Designing an antibody against an alpha-crystallin B chain-like protein

A lysine sits between two valines on an exposed strand of this target, placing a positive charge beside hydrophobic side chains and a backbone open to hydrogen bonding. The target is an alpha-crystallin B chain-like protein from Dipnotetrapodomorpha, possibly just one domain of it, and the binder is an antibody Fv. All structures and outcomes here come from computer prediction, and none has been checked by experiment.

Target sequence: MKLDKDKFSVLLDVKHFSPEELNVKVVGDYIEVHAKHEERPDEHGYISREFHRRYMVPKGIDPAALTSALSPEGVLSITAPTKAPQVERSIPISRQEKPAVTGK

Starting design: VH: EVQLVQSGAEVKKPGASVKVSCKASGYTFTGYDISWVRQAPGQRLEWMGYIDKGGRSTKYNEKFTGRVTITRDTSASTAYMELSSLRSEDTAVYYCARDLKRGIISLLGVFDYWGQGTLVTVSS VL: DIQMTQSPSSLSASVGDRVTITCRASQDISNNLNWYQQKPGKAPKLLLYYADFLASGVPSRFSGSGSGTDYTLTISSLQPEDFATYFCQQFYSFPLTFGGGTKVEIK

Modelled complex:
């Protein structure tokens, strides 16, 4: 997990898993990664693998701005910008507005 | 485009069970979690539980634990919610909804598409 | 369970009015809050998520603000199609919980 001046990133070696075997979720302030594959042969016999990982998203990182990619080499990258994020947001009103109606 | 089409309205007696279906189209069904939410007449929405995209993990609102079962059938692109031991308080519209995704990341609890709803009436 | 309290429960307004609806959580939910619009006999429609992100296809007259426990939905200029009930919903922790709704009626 890296936090640079311009971005937050997580790199995770998941070379033993296909994309279908990966579950990546944002829950509260955490990124949850669950990977599991069933028993299959390797050069020594048979193997199954499972792991769970939770990464705390640092303050100042918007979880809704997280993006992900899986490289051909089997590296899962999860990234977000650290400054002035330009994600789809409601635009603050910068010019005069009518007074709001606040019913009772 | 993206659609979640639910089974038709049901009338049940107290003590019976109901199973509502939610057929997905216009997107890759196996890539998304599905939640079930109900709304009794004039009441707020009430989350019942969800099933993950792989069908291996479920989570239920404690209020319904023991009576609700959520399943999915990938070959039919369909999710199901079964509620047992029905009582009059279970009269409601039942909705399926999917979680919003950004890339491979699911935003659990953000529902971007909903089924049309299934009215279940429980009366003697 | 996190309780979600909306106010007002209803309001009457005219086309063109600026409308503000509030939602209070019983604990800090760290902007893990969504807003939905629901018309009679219809399923909810996602308007905003993570407090202030506009959902796809939603007009820019809808905006969200707030943090911690207090959140606000604003409609800058009410349109005829905006007469509906609006719900907030937290997704910070399970069980997911919804507010009681605010019915916006035409005057």
């Amino acid at each position: 997990m890296k936090l640079d001046k311009d971005k937050f990133s997580v790199l995770l070696d998941v070379k033993h898993f296909s994309p279908e075997e990966l579950n990546v979720k944002v829950v509260g302030d955490y990124i949850e990664v669950h990977a599991k594959h069933e028993e299959r042969p390797d050069e020594h016999g048979y193997i199954s693998r499972e792991f769970h990982r939770r990464y705390m998203v640092p303050k100042g990182i918007d979880p809704a701005a997280l993006t992900s990619a899986l490289s051909p080499e089997g590296v899962l990258s999860i990234t977000a910008p650290t400054k002035a994020p330009q994600v789809e947001r409601s635009i603050p009103i910068s010019r005069q507005e009518k007074p709001a109606v606040t019913g009772k | 485009e993206v659609q979640l089409v639910q089974s038709g309205a049901e009338v049940k007696k107290p003590g019976a069970s109901v199973k509502v279906s939610c057929k997905a189209s216009g997107y890759t069904f196996t890539g998304y979690d599905i939640s079930w939410v109900r709304q009794a007449p004039g009441q707020r929405l009430e989350w019942m539980g969800y099933i993950d995209k792989g069908g291996r993990s479920t989570k239920y609102n404690e209020k319904f634990t023991g009576r609700v079962t959520i399943t999915r059938d990938t070959s039919a692109s369909t999710a199901y919610m079964e509620l047992s031991s029905l009582r009059s308080e279970d009269t409601a519209v039942y909705y399926c909804a999917r979680d919003l995704k950004r890339g491979i990341i699911s935003l659990l609890g953000v529902f971007d598409y909903w089924g049309q709803g299934t009215l279940v009436t429980v009366s003697s | 369970d996190i309780q979600m309290t909306q106010s007002p429960s209803s309001l009457s307004a005219s086309v063109g009015d600026r409308v503000t609806i509030t939602c209070r959580a019983s604990q800090d939910i760290s902007n893990n809050l969504n807003w939905y619009q629901q018309k009679p006999g219809k399923a909810p429609k996602l308007l905003l998520y993570y407090a202030d992100f506009l959902a796809s296809g939603v007009p820019s007259r809808f905006s969200g603000s707030g943090s911690g426990t207090d959140y606000t939905l604003t409609i800058s200029s009410l349109q005829p199609e905006d007469f509906a009930t609006y719900f907030c919903q937290q997704f910070y922790s399970f069980p997911l919980t919804f507010g009681g709704g605010t019915k916006v009626e035409i005057k």

Numbering runs sequentially along each chain, without an antibody numbering scheme. At the start, the heavy-chain CDR-H3 loop lies along the target's strand from Val24 to Val26, and heavy-chain Asp33 forms a salt bridge with the target's Lys25. The light chain meets the target's loop at Gly28 and short helix at Pro63 and Ala64. Each round tests a variant against the current lead, initially the starting design.

What is light-chain Tyr92Lys likely to do to binding? Likely nothing, according to the prediction. This CDR-L3 tyrosine rests against the target's Gly28, whereas lysine forms a salt bridge with neighboring Asp29. Heavy-chain Ile104 meanwhile loses its backbone hydrogen bond to the target's Ser68, so gains and losses may cancel. Tyrosine stays.

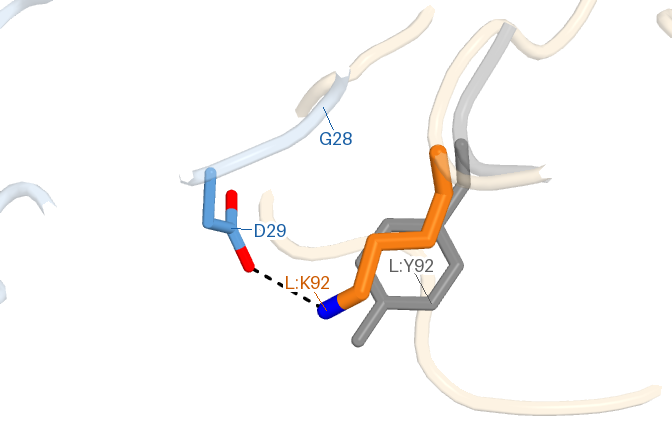
Light-chain Tyr92Lys beside the target's Gly28 and Asp29, with the old side chain gray, the new one orange and target residues blue. In every panel, a dashed line is a polar contact in that particular model; only those that persist from model to model count as bonds in the text.

Does heavy-chain Gly103Leu bind better or worse than the current lead? Worse; predicted binding drops. The CDR-H3 glycine only grazes the target's Ser68, and the leucine variant cannot be placed reliably. The loop may need glycine's flexibility or small size, though no contacts are available to confirm this. Glycine stays.

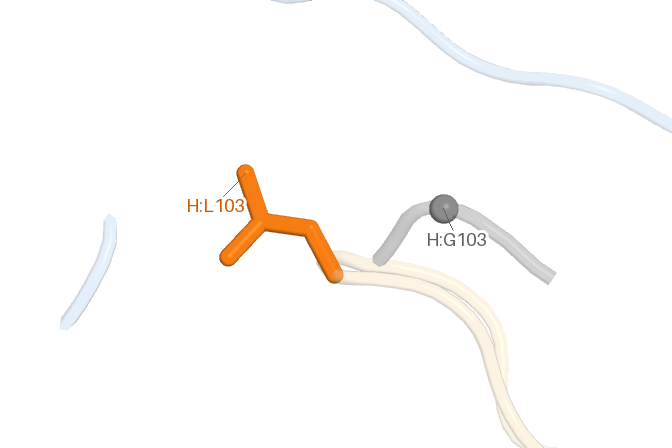
Heavy-chain Gly103Leu laid onto the earlier design's pose, with no target residue near enough to draw.

Does heavy-chain Ile105Trp hurt binding? Yes, it is predicted to hurt. This CDR-H3 isoleucine nestles among the target's Val24, Leu66, Thr67 and Ser68. With tryptophan, the binding arrangement becomes uncertain, perhaps because a broad, rigid ring fits poorly there. The replacement is dropped.

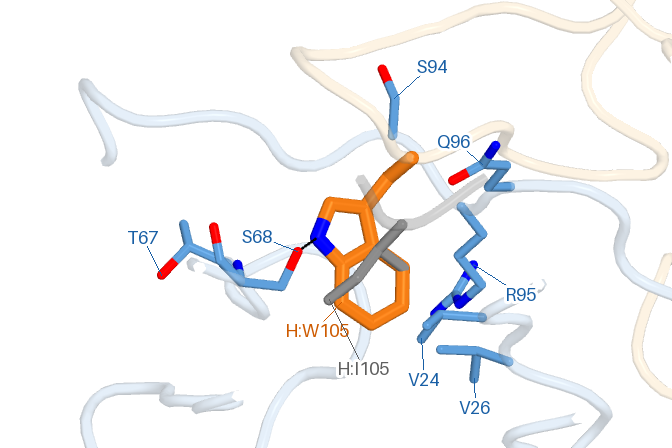
Heavy-chain Ile105Trp with the target's Val24, Val26, Thr67 and Ser68.

Can light-chain Tyr50Trp be ordered without worrying about losing binding? Yes, binding is expected to hold steady. In CDR-L2, either ring covers the target's Pro63 and Ala64, and tryptophan also reaches Val26. The patch seems to accept a larger aromatic without rewarding it, so the lead keeps tyrosine.

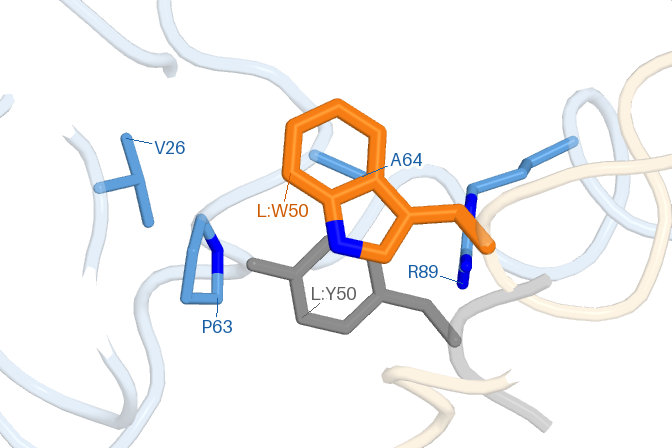
Light-chain Tyr50Trp with the target's Val26, Pro63 and Ala64.

Does light-chain Asn32His lose or gain affinity? It gains predicted affinity. The CDR-L1 asparagine scarcely reaches the target's Gly28, while histidine lies against it and hydrogen-bonds to its backbone. Glycine leaves its backbone accessible, which plausibly suits a small polar ring. This variant becomes the current lead.

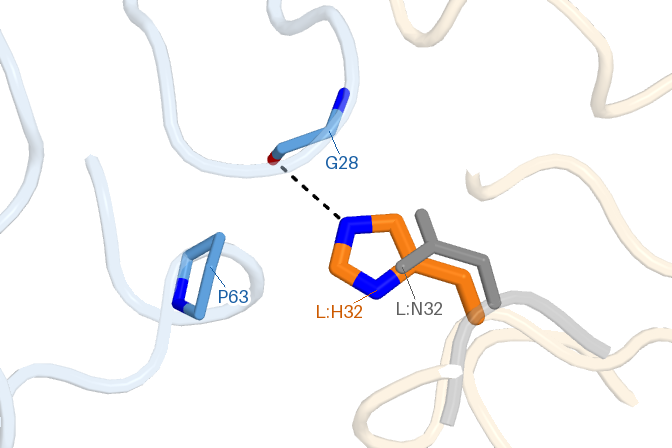
Light-chain Asn32His with the target's Gly28 and Pro63.

What effect is heavy-chain Ser106Thr likely to have? It likely enhances binding in the model. Both residues pair their CDR-H3 backbone with the target's Val24 and Val26 and lean on Lys25. The unchanged contacts don't explain the gain, but branched threonine favors an extended backbone and may steady the pairing. It is carried forward.

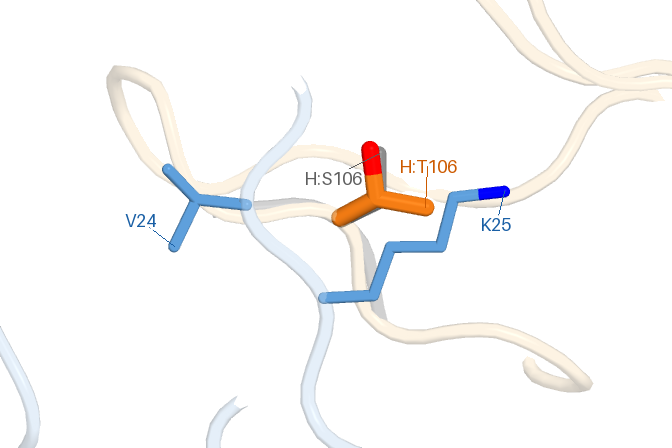
Heavy-chain Ser106Thr with the target's Val24 and Lys25.

Is binding better or worse with heavy-chain Leu108Glu? Worse, by prediction. The CDR-H3 leucine skims the target's Lys25, Val26 and Val27, and the glutamate variant makes a backbone hydrogen bond with Val26. That bond needs no particular side chain, and placing a charge near the valines may cost more than it returns. Leucine stays.

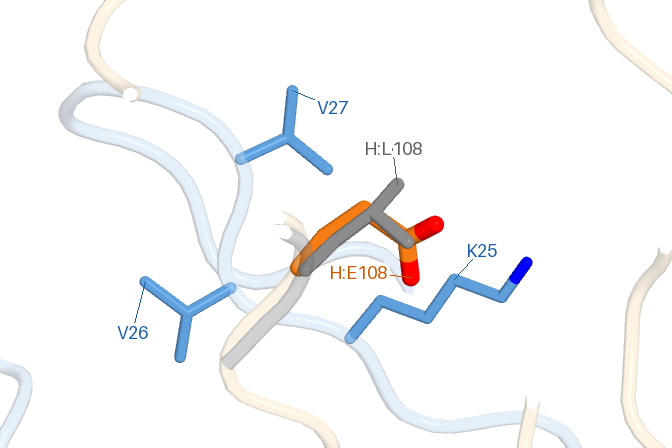
Heavy-chain Leu108Glu with the target's Lys25, Val26 and Val27, the old binder laid onto the new pose.

Does light-chain Tyr50Leu harm binding? Yes, computed binding weakens. Leucine touches the target's Pro63 and Ala64 just as tyrosine does, so the contacts offer no clear reason. A flat ring may cover the proline better in this design. Tyrosine is retained.

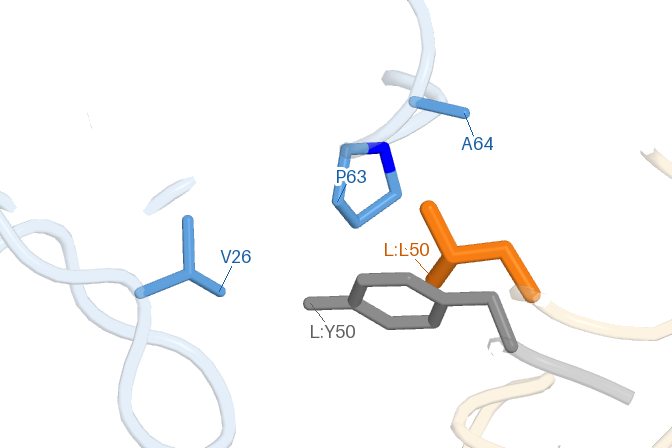
Light-chain Tyr50Leu with the target's Val26, Pro63 and Ala64.

Can light-chain Asn31Tyr be made without sacrificing binding? Yes, predicted binding holds steady. The CDR-L1 asparagine has no consistent partner, while tyrosine reaches the target's Arg89, and heavy-chain Ile104 picks up the target's Leu76. These additions apparently count for little, and the lead is unchanged.

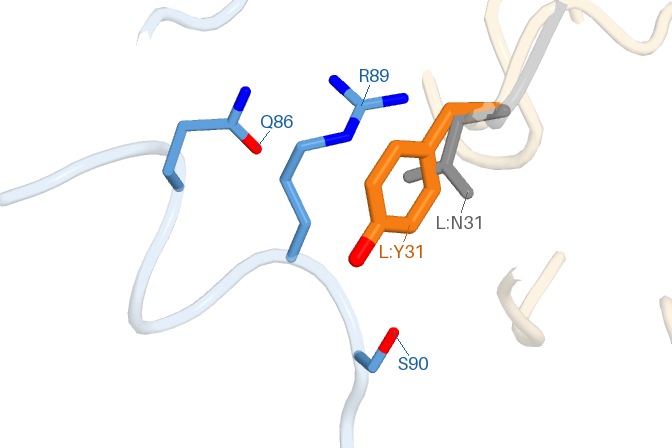
Light-chain Asn31Tyr with the target's Gln86, Arg89 and Ser90, the old binder laid onto the new pose.

Does light-chain Asp52Arg raise or lower affinity? Neither, in the prediction. In the current lead this CDR-L2 aspartate makes no lasting contact, whereas arginine forms a salt bridge with the target's Asp62. Exposed charges already interact well with water, which may explain why pairing them earns nothing. Aspartate stays.

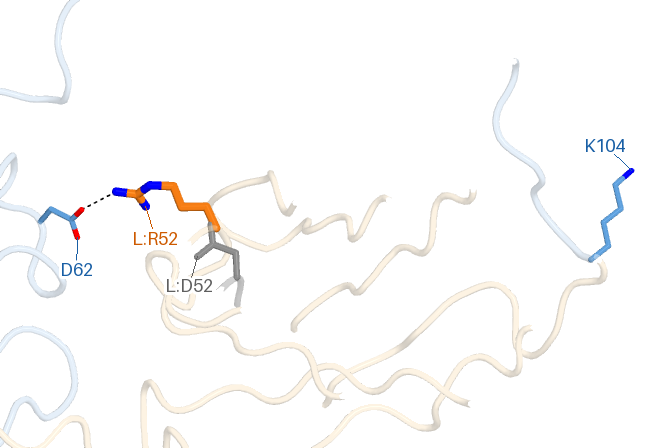
Light-chain Asp52Arg with the target's Asp62 and Lys104.

What are light-chain Ser30Asn and Tyr92Arg likely to do together? They are predicted to enhance binding. In CDR-L1, Asn30 hydrogen-bonds to the target's Asp29, which serine only brushed. Arg92 trades tyrosine's Gly28 contacts and Asp29 hydrogen bond for a salt bridge with Asp29. Elsewhere, light-chain Phe94 meets the target's Val27 and heavy-chain Leu108 pairs with the Val26 backbone. Both replacements suit an acidic partner, but neither can be credited alone, especially as lysine at 92 made the same bridge without benefit. Both enter the lead.

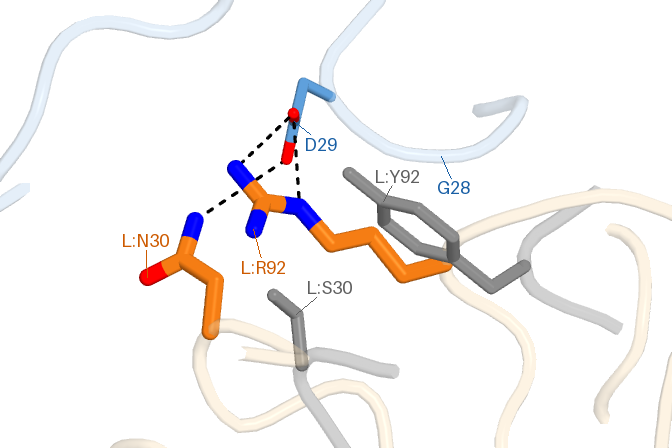
Light-chain Ser30Asn and Tyr92Arg with the target's Gly28 and Asp29.

On this lead, does heavy-chain Leu108Glu bind better or worse? Worse; modelled binding drops again. Glutamate keeps the backbone bond to the target's Val26, touches Val27 and forms a salt bridge with Lys25, where leucine simply rested. Light-chain Asn30 loses its bond to the target's Asp29. Even with a charged partner, glutamate seems a poor substitute for a hydrophobic side chain, and leucine stays.

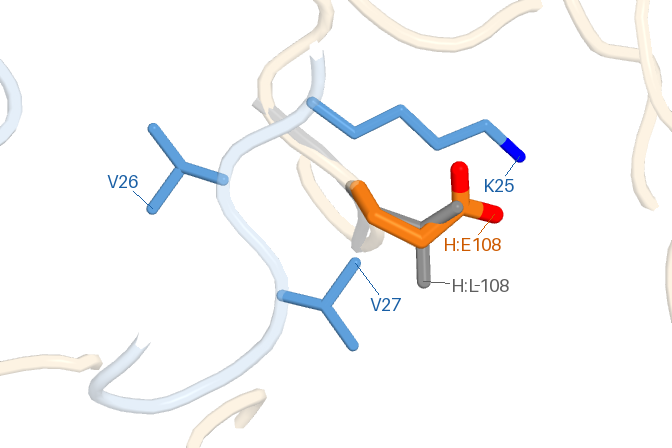
Heavy-chain Leu108Glu with the target's Lys25, Val26 and Val27.

Do heavy-chain Arg102Leu and Ile105Tyr together hurt binding? Yes, the predicted loss is large. In CDR-H3, Leu102 still touches the target's Ala64 but lacks arginine's hydrogen bonds to the Ala64 and Leu66 backbone. Tyr105 keeps the target's Val24 and Leu66, adds Val26 and bonds to the Pro63 and Leu66 backbone, but leaves Thr67 and Ser68. The earlier tryptophan result casts suspicion on the ring, although this round cannot separate the replacements. Neither is kept.

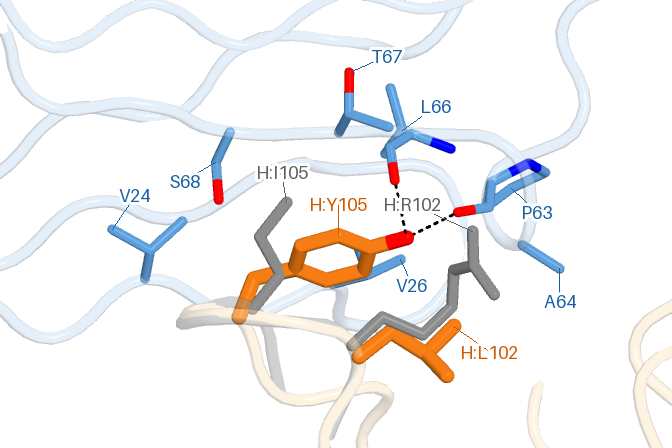
Heavy-chain Arg102Leu and Ile105Tyr with the target's Val24, Val26, Pro63, Ala64 and Leu66 to Ser68.

Can heavy-chain Ile104Ala and light-chain Tyr50Leu be ordered together without losing binding? Yes, computed binding stays about level. Alanine largely gives up the CDR-H3 isoleucine's contact with the target's Ser68, while Leu50 preserves contact with the target's Pro63 and Ala64. Since Tyr50Leu alone was unfavorable earlier, its cost may depend on the surrounding design or be offset by the alanine. The lead is unchanged.

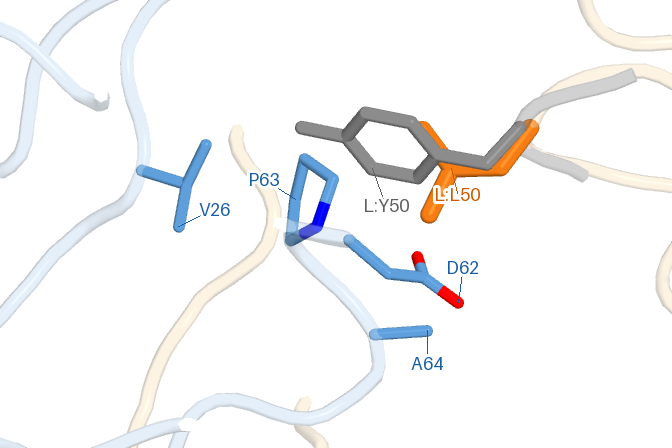
Light-chain Tyr50Leu with the target's Val26, Asp62, Pro63 and Ala64.

Does light-chain His32Tyr lose or gain affinity? It loses predicted affinity. Tyrosine retains histidine's contact and hydrogen bond with the target's Gly28 and adds Pro63. However, heavy-chain Arg102, heavy-chain Ile105 and light-chain Asn30 lose their links to the target's Leu66, Thr67 and Asp29, respectively. The longer side chain may nudge the interface out of place, and histidine stays.

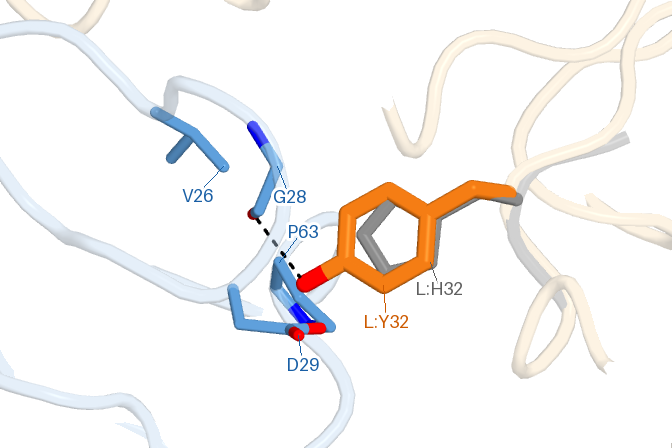
Light-chain His32Tyr with the target's Val26, Gly28, Asp29 and Pro63.

What is the likely effect of heavy-chain Arg102Leu with light-chain Phe53Thr? Binding likely improves, the prediction says. Leucine again gives up arginine's hydrogen bonds while touching the target's Ala64. In CDR-L2, threonine also keeps Ala64 but drops phenylalanine's contact with the target's Asp62. Smaller, uncharged side chains may settle better around this helix, though neither replacement is isolated. Leu102 is evidently tolerable, which points further toward Tyr105 as the earlier problem. Both replacements join the lead.

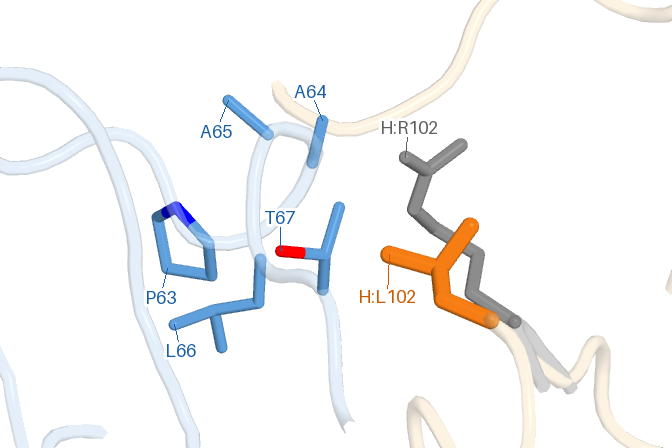
Heavy-chain Arg102Leu with the target's residues from Pro63 to Thr67.

Does light-chain Phe91Leu bind better or worse than the current lead? Better; predicted binding improves. Both CDR-L3 residues make only glancing contact with the target's Gly28, and light-chain Asn30 loses its bond to the target's Asp29, so the contacts don't account for the gain. Leucine may fit better among the antibody's own loops. It is carried forward.

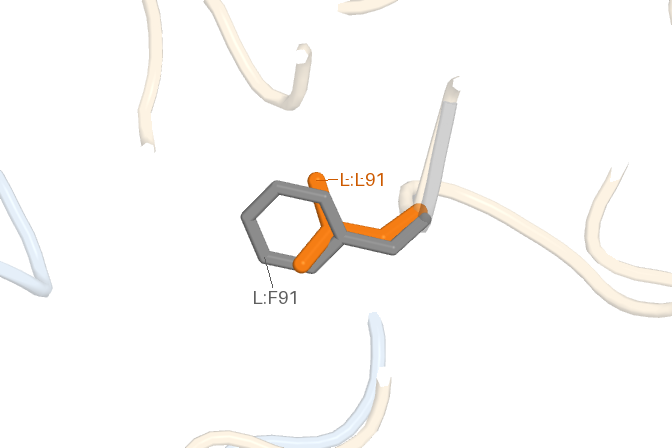
Light-chain Phe91Leu, the old binder laid onto the new pose, with no target residue near enough to draw.

Does light-chain Leu91Ser hurt binding? Yes, it is expected to hurt. Serine is just as marginal to the target's Gly28. Light-chain Asn30 and His32 gain hydrogen bonds to the target's Asp29, but light-chain Tyr50 leaves the target's Ala64 and heavy-chain Ile104 leaves its Leu76. The position may need a medium-sized hydrophobic side chain to support the loops. Leucine stays.

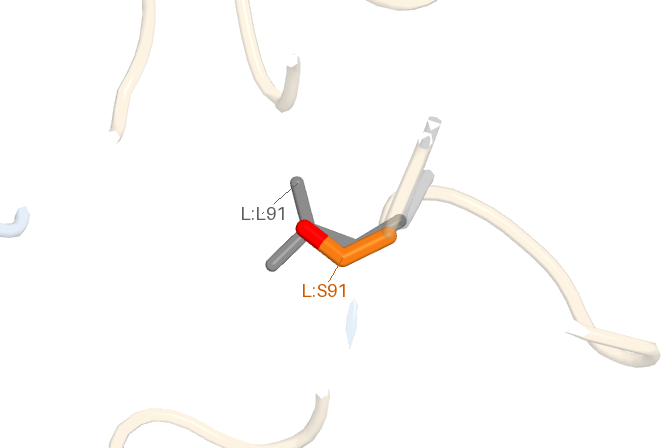
Light-chain Leu91Ser, with no target residue near enough to draw.

The best design overall carries heavy-chain Arg102Leu and Ser106Thr with light-chain Ser30Asn, Asn32His, Phe53Thr, Phe91Leu and Tyr92Arg. Its interface is modelled with confidence, and its predicted binding is far better than that of the starting design.

Final design: VH: EVQLVQSGAEVKKPGASVKVSCKASGYTFTGYDISWVRQAPGQRLEWMGYIDKGGRSTKYNEKFTGRVTITRDTSASTAYMELSSLRSEDTAVYYCARDLKLGIITLLGVFDYWGQGTLVTVSS VL: DIQMTQSPSSLSASVGDRVTITCRASQDINNHLNWYQQKPGKAPKLLLYYADTLASGVPSRFSGSGSGTDYTLTISSLQPEDFATYFCQQLRSFPLTFGGGTKVEIK

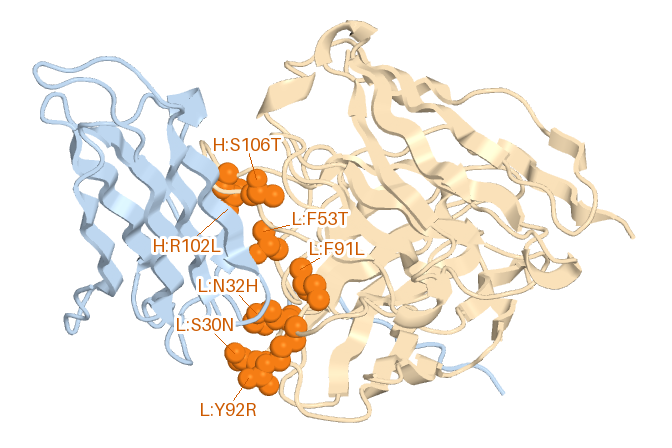
The final complex, with the target pale blue, the binder pale orange and side chains that differ from the start as orange spheres.

The predictions favor a binder whose CDR-H3 backbone pairs with the target's Val24 and Val26, with threonine at heavy-chain 106 and hydrophobic residues around it. Heavy-chain Ile105 sits among the target's Val24, Leu66, Ser68 and Ile78, heavy-chain Leu107 covers Val26, and heavy-chain Asp33 meets the charge of Lys25. Glycine is preferred to leucine at heavy-chain 103.

At the target's Gly28 and Asp29, they favor histidine at light-chain 32 and the combination of light-chain Asn30 and Arg92, with leucine at light-chain 91. Over the target's Pro63 and Ala64, an aromatic at light-chain 50 is the safer choice, alongside the pairing of heavy-chain Leu102 and light-chain Thr53.

The predictions discourage large aromatics at heavy-chain 105, glutamate at heavy-chain 108, tyrosine at light-chain 32 and serine at light-chain 91. Added salt bridges alone bring no predicted gain in these rounds, so side chains that fit closely and preserve the strand pairing appear the better investment.